Reshaping a minibinder for a bacterial TIR domain protein

The target, a TIR domain-containing protein from Pseudomonadota: MSEPTRAMIESRTDFQNAVRGAFAEAALVGCREIWLVDDDFADWPLGERAVVDDLTHWASAHRSLNVVARSFDAIARHHARWVNWRRQFSHVVHCRSNSDLEAGQMPTILLVPGLLSVRLHDRVHYRGVATRERADEVQWREEIDAVLQRSEEAFPATSLGL

The starting binder, 72 residues long: SERSSRTERALERLLRWFARTYIKQNDDDRDDDDDDREDDDEERRRSRERAMRFFLFFLSSVLERLRRRRSQ

The two are predicted to dock like this:
């Protein structure tokens, strides 16, 4: 069988494993940008030590981790290890919010340009795909760009309420 | 040798990630419910198959990077 370019997501565990794998691969291979987009990231494995360790190995001054949400409240409540890590890497991590979209309108995407993408088309039943197809990357980058158009800088690293 | 050491540590992390993921999937699929229906058994098999597909999906990137390093 040829090298797989798509792996289907059919459960919450599948999605979480795709995200864990994406961070592990990014740390191994290297990449300039990582984009994370979701309503709240509540079900993402961001607070896991293995994920934060991989992000630490990946991070450098020439790289960016871009996080876009409707609200960062769930990250602050559930992913303390990631929040602490983010404060130490504030020059790498760029957080933005888009409150113009309703919760169901925010896409769920992990995008690493030139490497891979993960997307859910059904957040309730965790249906989606992990893919290396360039056509998928282009399409989902366009979705991210649309979300960014009305987004603002959010979740300041240095103090409450800023 | 520093490149080799970094590559070995990165590969070890990926393999440890897969072991945790695959073992965790197998533990979740462990048959401690003696009276599972055939539909539940089939879902467990599909779940294990998907876990293997994710492993192969990510392993291919590791193998390609190793191949490129040898070509340099």
């Amino acid at each position: 069988m040829s090298e797989p370019t798509r792996a289907m997501i059919e459960s919450r565990t599948d999605f979480q494993n795709a995200v864990r794998g994406a961070f592990a691969e990014a740390a191994l291979v290297g990449c300039r940008e990582i984009w994370l987009v979701d309503d709240d990231f509540a079900d993402w494995p961001l607070g896991e030590r293995a994920v934060v360790d991989d992000l630490t190995h990946w991070a450098s001054a020439h790289r960016s981790l871009n996080v876009v949400a409707r609200s960062f409240d769930a990250i602050a409540r559930h992913h303390a290890r990631w929040v602490n890590w983010r404060r130490q890497f504030s020059h790498v991590v760029h957080c933005r919010s888009n409150s113009d979209l309703e919760a169901g309108q925010m896409p769920t995407i992990l995008l690493v340009p030139g490497l891979l993408s993960v997307r859910l088309h059904d957040r309730v039943h965790y249906r989606g795909v992990a893919t290396r197809e360039r056509a998928d990357e282009v399409q989902w980058r366009e979705e991210i760009d649309a979300v960014l158009q009305r987004s603002e800088e959010a979740f300041p690293a240095t103090s409450l309420g800023l | 040798s520093e490149r080799s050491s970094r590559t070995e540590r990165a590969l070890e992390r990926l393999l440890r990630w897969f072991a945790r993921t695959y073992i965790k999937q197998n533990d979740d699929d462990r048959d401690d419910d003696d009276d599972d229906r055939e539909d539940d058994d089939e879902e467990r098999r599909r779940s294990r198959e998907r876990a293997m597909r994710f492993f192969l999906f990510f392993l291919s990137s590791v193998l390609e990077r190793l191949r490129r390093r040898r070509s340099q």

Two binder helices meet the target. The first runs past target N17, R20, L28 and D54. The second covers target A18, G21 and A22, and reaches the strands and loops around A7 and R132. All structures and outcomes here are computed, with no affinity measured. Every change is to the binder, and each mutant is compared with its parent, the best design up to that point.

Does F54→L strengthen the binder's hold on the target?

Result: Yes, predicted binding strengthens. On the second helix, the phenylalanine spreads across target A7, M8, I9, D14 and A18, whereas leucine settles against N17 and A18. A smaller hydrophobic side chain may let the helix seat more comfortably, even though it covers less. This mutant becomes the parent.

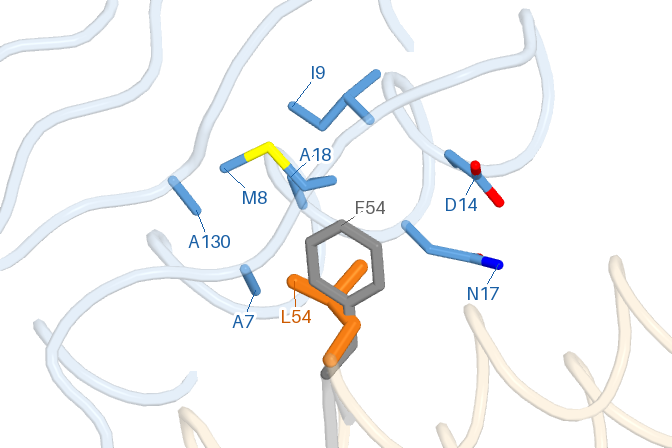
F54→L, with the old side chain in gray, the new one in orange, and target residues including A7, D14, N17 and A18 in blue. Each close-up shows one of several predicted models, with close polar atoms joined by dashes; some don't hold up in repeat predictions, and the text doesn't count them.

How would binding shift with S61→R?

Result: It would probably not shift. This second-helix serine hydrogen bonds to target E25. Arginine makes a salt bridge there and reaches target V29, but also brings its positive charge close to target R132. Attraction and repulsion may cancel, and the parent keeps its serine.

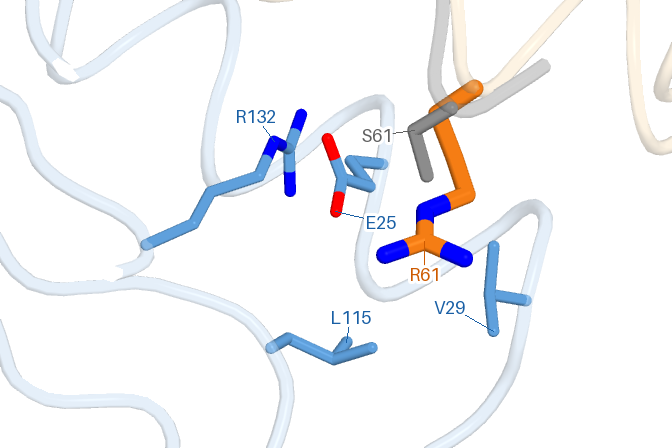
S61→R beside target E25, V29 and R132.

Does D29→A do anything to binding at all?

Result: Not really, it is predicted to be neutral. The position lies in a binder loop, and neither side chain stays in contact with the target, so the lost charge presumably goes unnoticed. D29 stays.

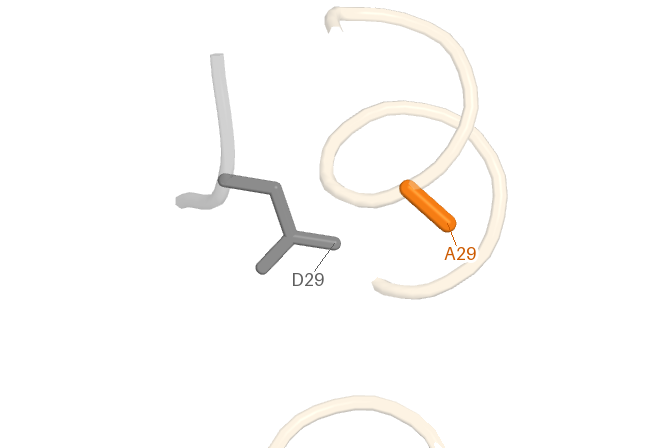
D29→A, with the old binder overlaid on the new pose and no target residue near enough to draw.

Is the W17→Y + S61→T mutant better, worse or the same as the parent?

Result: Better, by prediction. On the first helix, tryptophan rests against target G21, while the smaller tyrosine lies along target R20. On the second, threonine keeps the hydrogen bond to target E25 and adds one to R132. A neutral hydroxyl plausibly suits a spot between opposite charges, but the gain cannot be assigned to either change alone. Both carry forward.

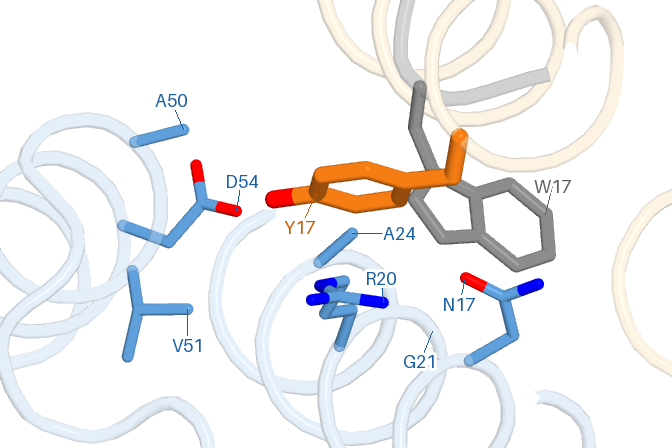
W17→Y among target N17, R20, G21 and A50.

Does T21→G + F57→W tighten the binder's grip?

Result: No, modelled binding gets weaker. T21, on the first helix, only grazes target T13 and N17, and glycine gives that up. F57, on the second, nestles among target T5 to A7 and A130 to R132. Tryptophan reaches target L116 but loses the contact with R6 and a backbone hydrogen bond with R132. Binder T61 also loses its bond to target E25. Either change could be responsible, and neither is kept.

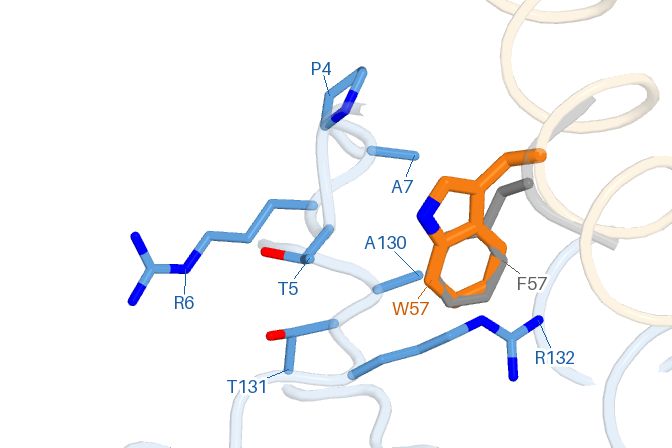
F57→W between target P4 to A7 and A130 to R132.

What would happen to binding with E8→A + F18→Y?

Result: It would likely weaken. Both positions are on the first helix. Position 8 has no lasting hold on the target either way, but F18 leans on target N17 and tyrosine loses that contact. The added hydroxyl may be unwelcome, though the alanine could matter too. The parent stands.

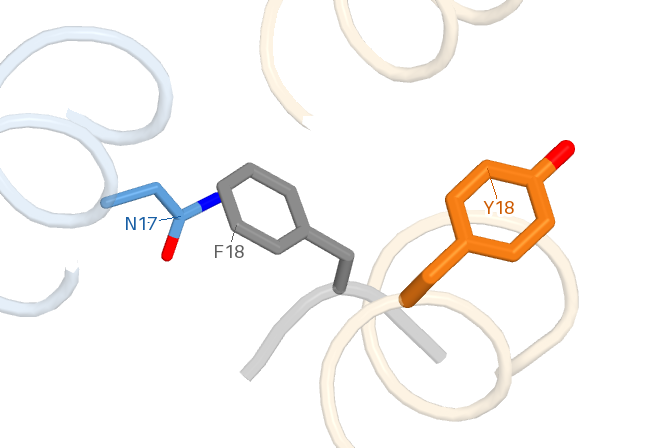
F18→Y next to target N17.

Does R6→I + F18→Y have any effect on binding?

Result: Yes, it is predicted to weaken it. At first-helix position 6, arginine and isoleucine both just brush target L28. Y18 again leaves target N17, and binder R13 again loses touch with target A50. The shared tyrosine is the natural suspect, although it has not been separated from its companion changes. Both changes are dropped.

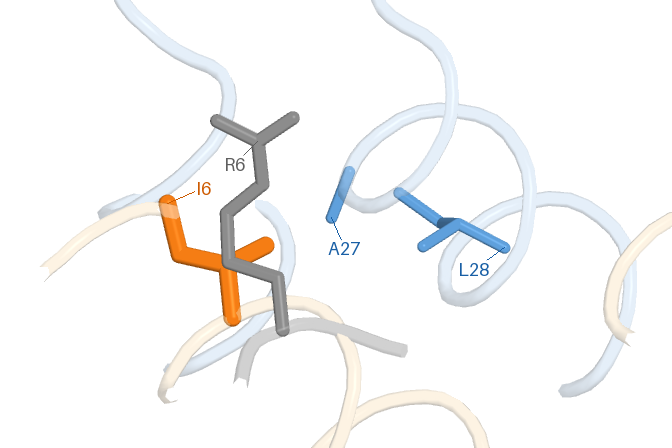
R6→I near target A27 and L28.

Is R13→K better, worse or the same as the parent?

Result: About the same, as modelled. Lysine preserves this first-helix position's salt bridge to target D54 and its contact with A50, adding a hydrogen bond to the A50 backbone. The positive charge may be what counts here, and either residue supplies it. The arginine remains.

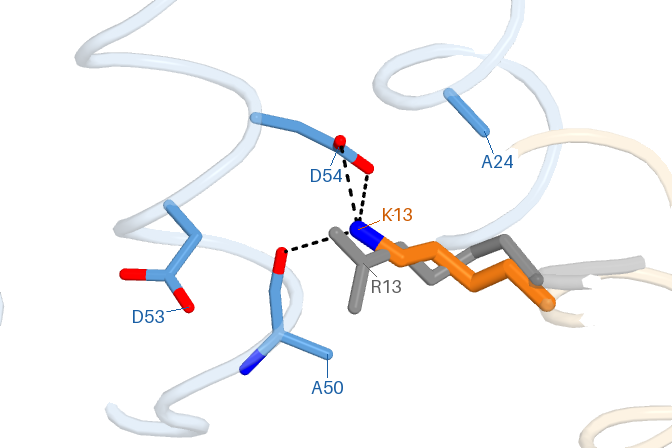
R13→K facing target A50, D53 and D54.

Does F57→W on its own strengthen binding?

Result: No, predicted binding weakens. Tryptophan occupies much the same site but again loses target R6 and the backbone hydrogen bond with R132, while binder T61 lets go of target E25. The larger ring may be nudging the second helix out of place. This change could account for the setback with T21→G + F57→W, and F57 stays.

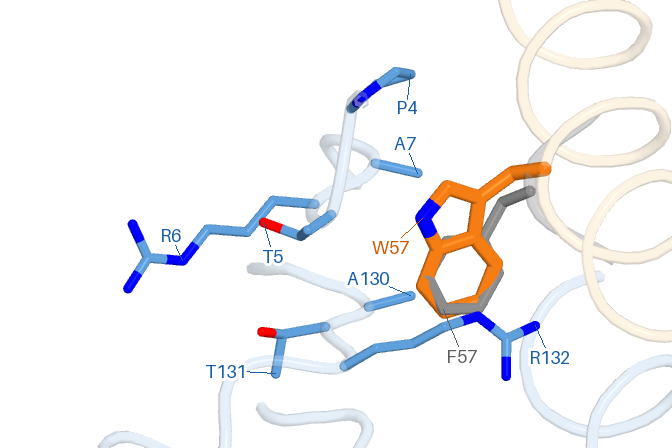
F57→W with target T5, R6, A7 and R132 around it.

How would binding respond to F58→L?

Result: It would likely weaken. This second-helix ring lies over target A18, G21 and A22, whose tiny side chains leave a shallow surface open. Leucine misses A22, and binder L54 slips away from target N17 and A18. A broad ring probably covers this patch better, and the parent keeps it.

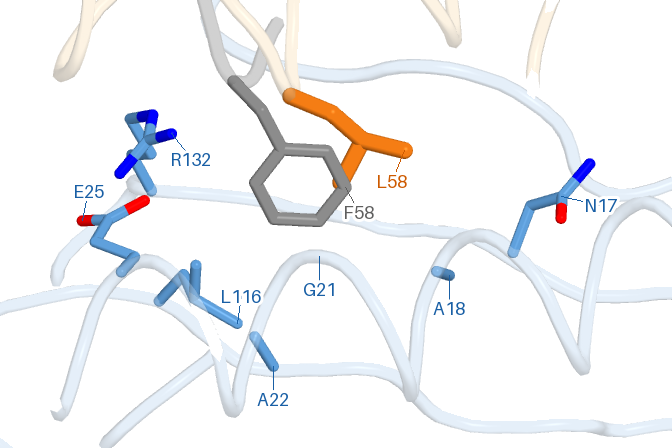
F58→L over target A18, G21 and A22.

Does F58→Y make any difference to binding?

Result: Not really, the prediction is about level. Tyrosine covers target A18, G21 and A22 as phenylalanine does, and hydrogen bonds to the backbone of A18 and A22. Those bonds may only repay the cost of pulling a hydroxyl out of water. The parent is unchanged.

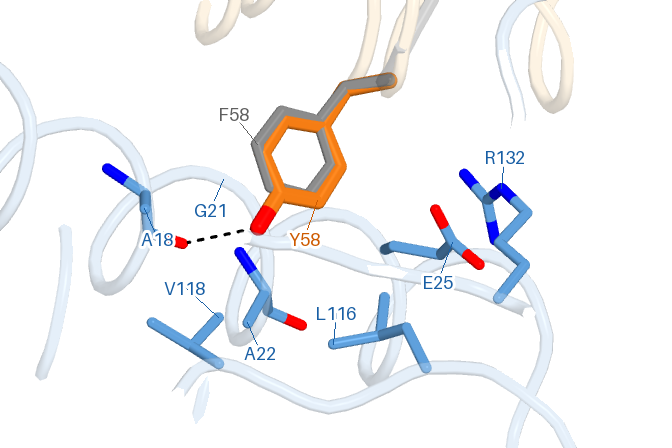
F58→Y beside target A18, G21, A22 and E25.

Is T21→G alone better, worse or the same as the parent?

Result: Better, in the prediction. Threonine only skims target T13 and N17, and glycine makes no lasting contact, so the contacts do not explain the gain. Glycine usually destabilizes a helix, but here it might offer useful room or flexibility. Its earlier pairing with F57→W apparently hid a benefit. G21 joins the parent.

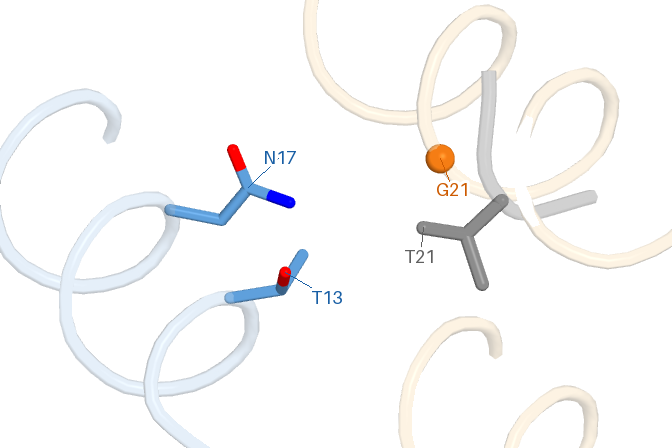
T21→G near target T13 and N17.

Does T7→I improve the binder's hold?

Result: Yes, computed binding strengthens. Near the start of the first helix, threonine scarcely reaches target L28, while isoleucine sits firmly against it. Trading a hydroxyl for more hydrocarbon probably makes a better partner for that leucine. I7 carries forward.

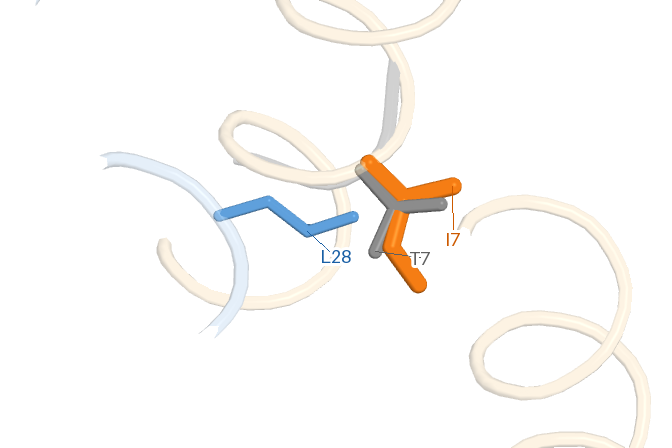
T7→I alongside target L28.

How would binding shift if this parent took on F57→W + E64→K?

Result: It would likely weaken a great deal. Tryptophan hydrogen bonds to the backbone of target P4 and T5, but gives up close packing with P4 and R6 and the backbone bond with R132. Further along the second helix, E64 has no stable target contact and lysine only grazes target E3. Tryptophan's history makes it the likelier cause, though the pair cannot settle that. Neither is kept.

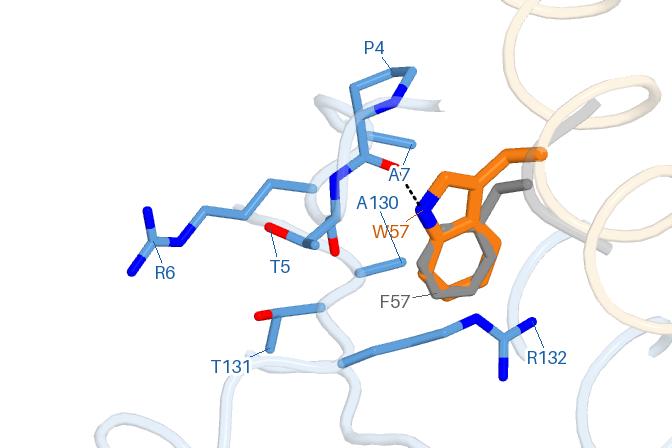
F57→W near target P4, T5, R6 and R132.

Does F57→W do anything to this parent's binding without the lysine?

Result: Yes, it sharply weakens predicted binding, so the lysine is not needed for a large drop. Tryptophan again bonds to the target P4 and T5 backbone, and this time the backbone bond with R132 survives, so losing that bond cannot be the whole explanation. Binder T61 parts from target E25. What every W57 mutant shares is lost contact with target R6, which suggests that the bigger ring fits the site poorly. F57 remains.

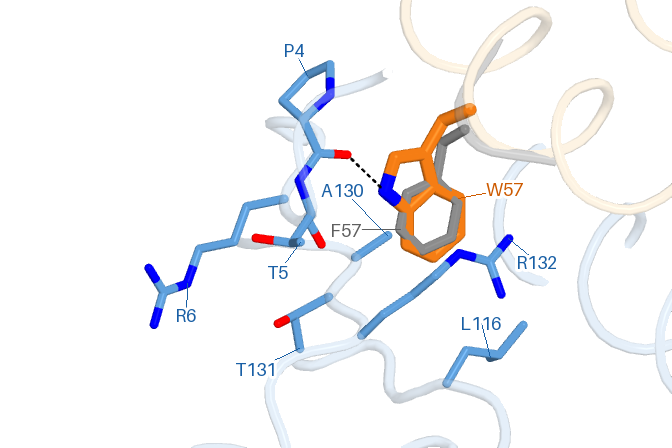
F57→W amid target P4, T5, R6, L116 and R132.

Is F58→V better, worse or the same as the parent?

Result: Far worse, as predicted binding goes. Phenylalanine covers target A18, G21, A22 and L116, while valine hardly reaches N17, A18 and G21. On the other helix, binder R13 loses its salt bridge to target D53. Valine is short and a poor helix former, and together with the leucine and tyrosine mutants it suggests that this position needs a ring's reach. The change is discarded.

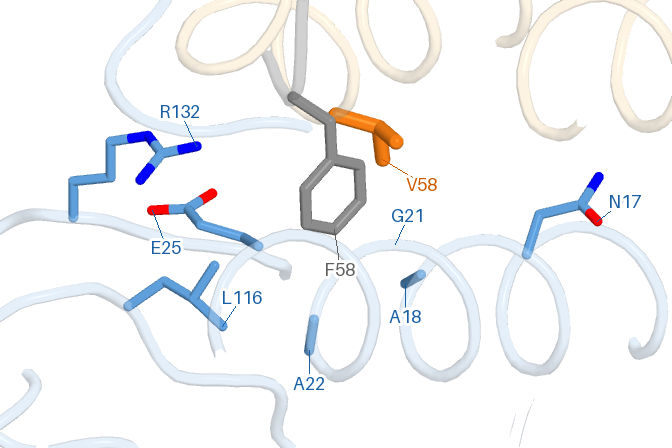
F58→V facing target N17, A18, G21, A22 and L116.

The best design overall carries T7→I + W17→Y + T21→G + F54→L + S61→T. It is predicted to bind far better than the starting binder, with a confidently modelled interface.

Its sequence: SERSSRIERALERLLRYFARGYIKQNDDDRDDDDDDREDDDEERRRSRERAMRLFLFFLSTVLERLRRRRSQ

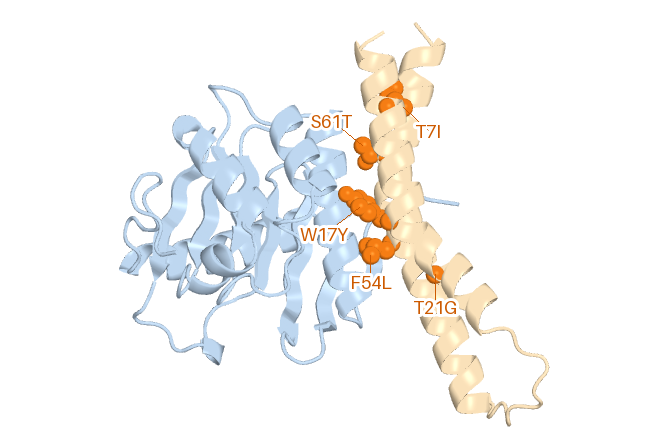
The final complex, with the target in pale blue, the binder in pale orange and the side chains that differ from the start as orange spheres.

So what does this target want? On the binder's second helix, the predictions favor closely fitted hydrophobic side chains: leucine at 54 against target N17 and A18, phenylalanine at 57 between target P4 to A7 and A130 to R132, and phenylalanine or tyrosine at 58 over target A18, G21 and A22. Threonine at 61 links target E25 and R132, although its benefit appears only together with tyrosine at 17, beside target R20.

On the first helix, they favor isoleucine at 7 against target L28 and, for less obvious reasons, glycine at 21. Arginine and lysine serve about equally at 13, opposite target D54. Binder R50 also forms salt bridges with target E10 and D14, though no mutant tests it.

The predictions argue against tryptophan at 57, leucine or valine at 58 and, more tentatively, tyrosine at 18. Above all they favor fit, since added bulk or a new hydrogen bond does not reliably improve modelled binding here.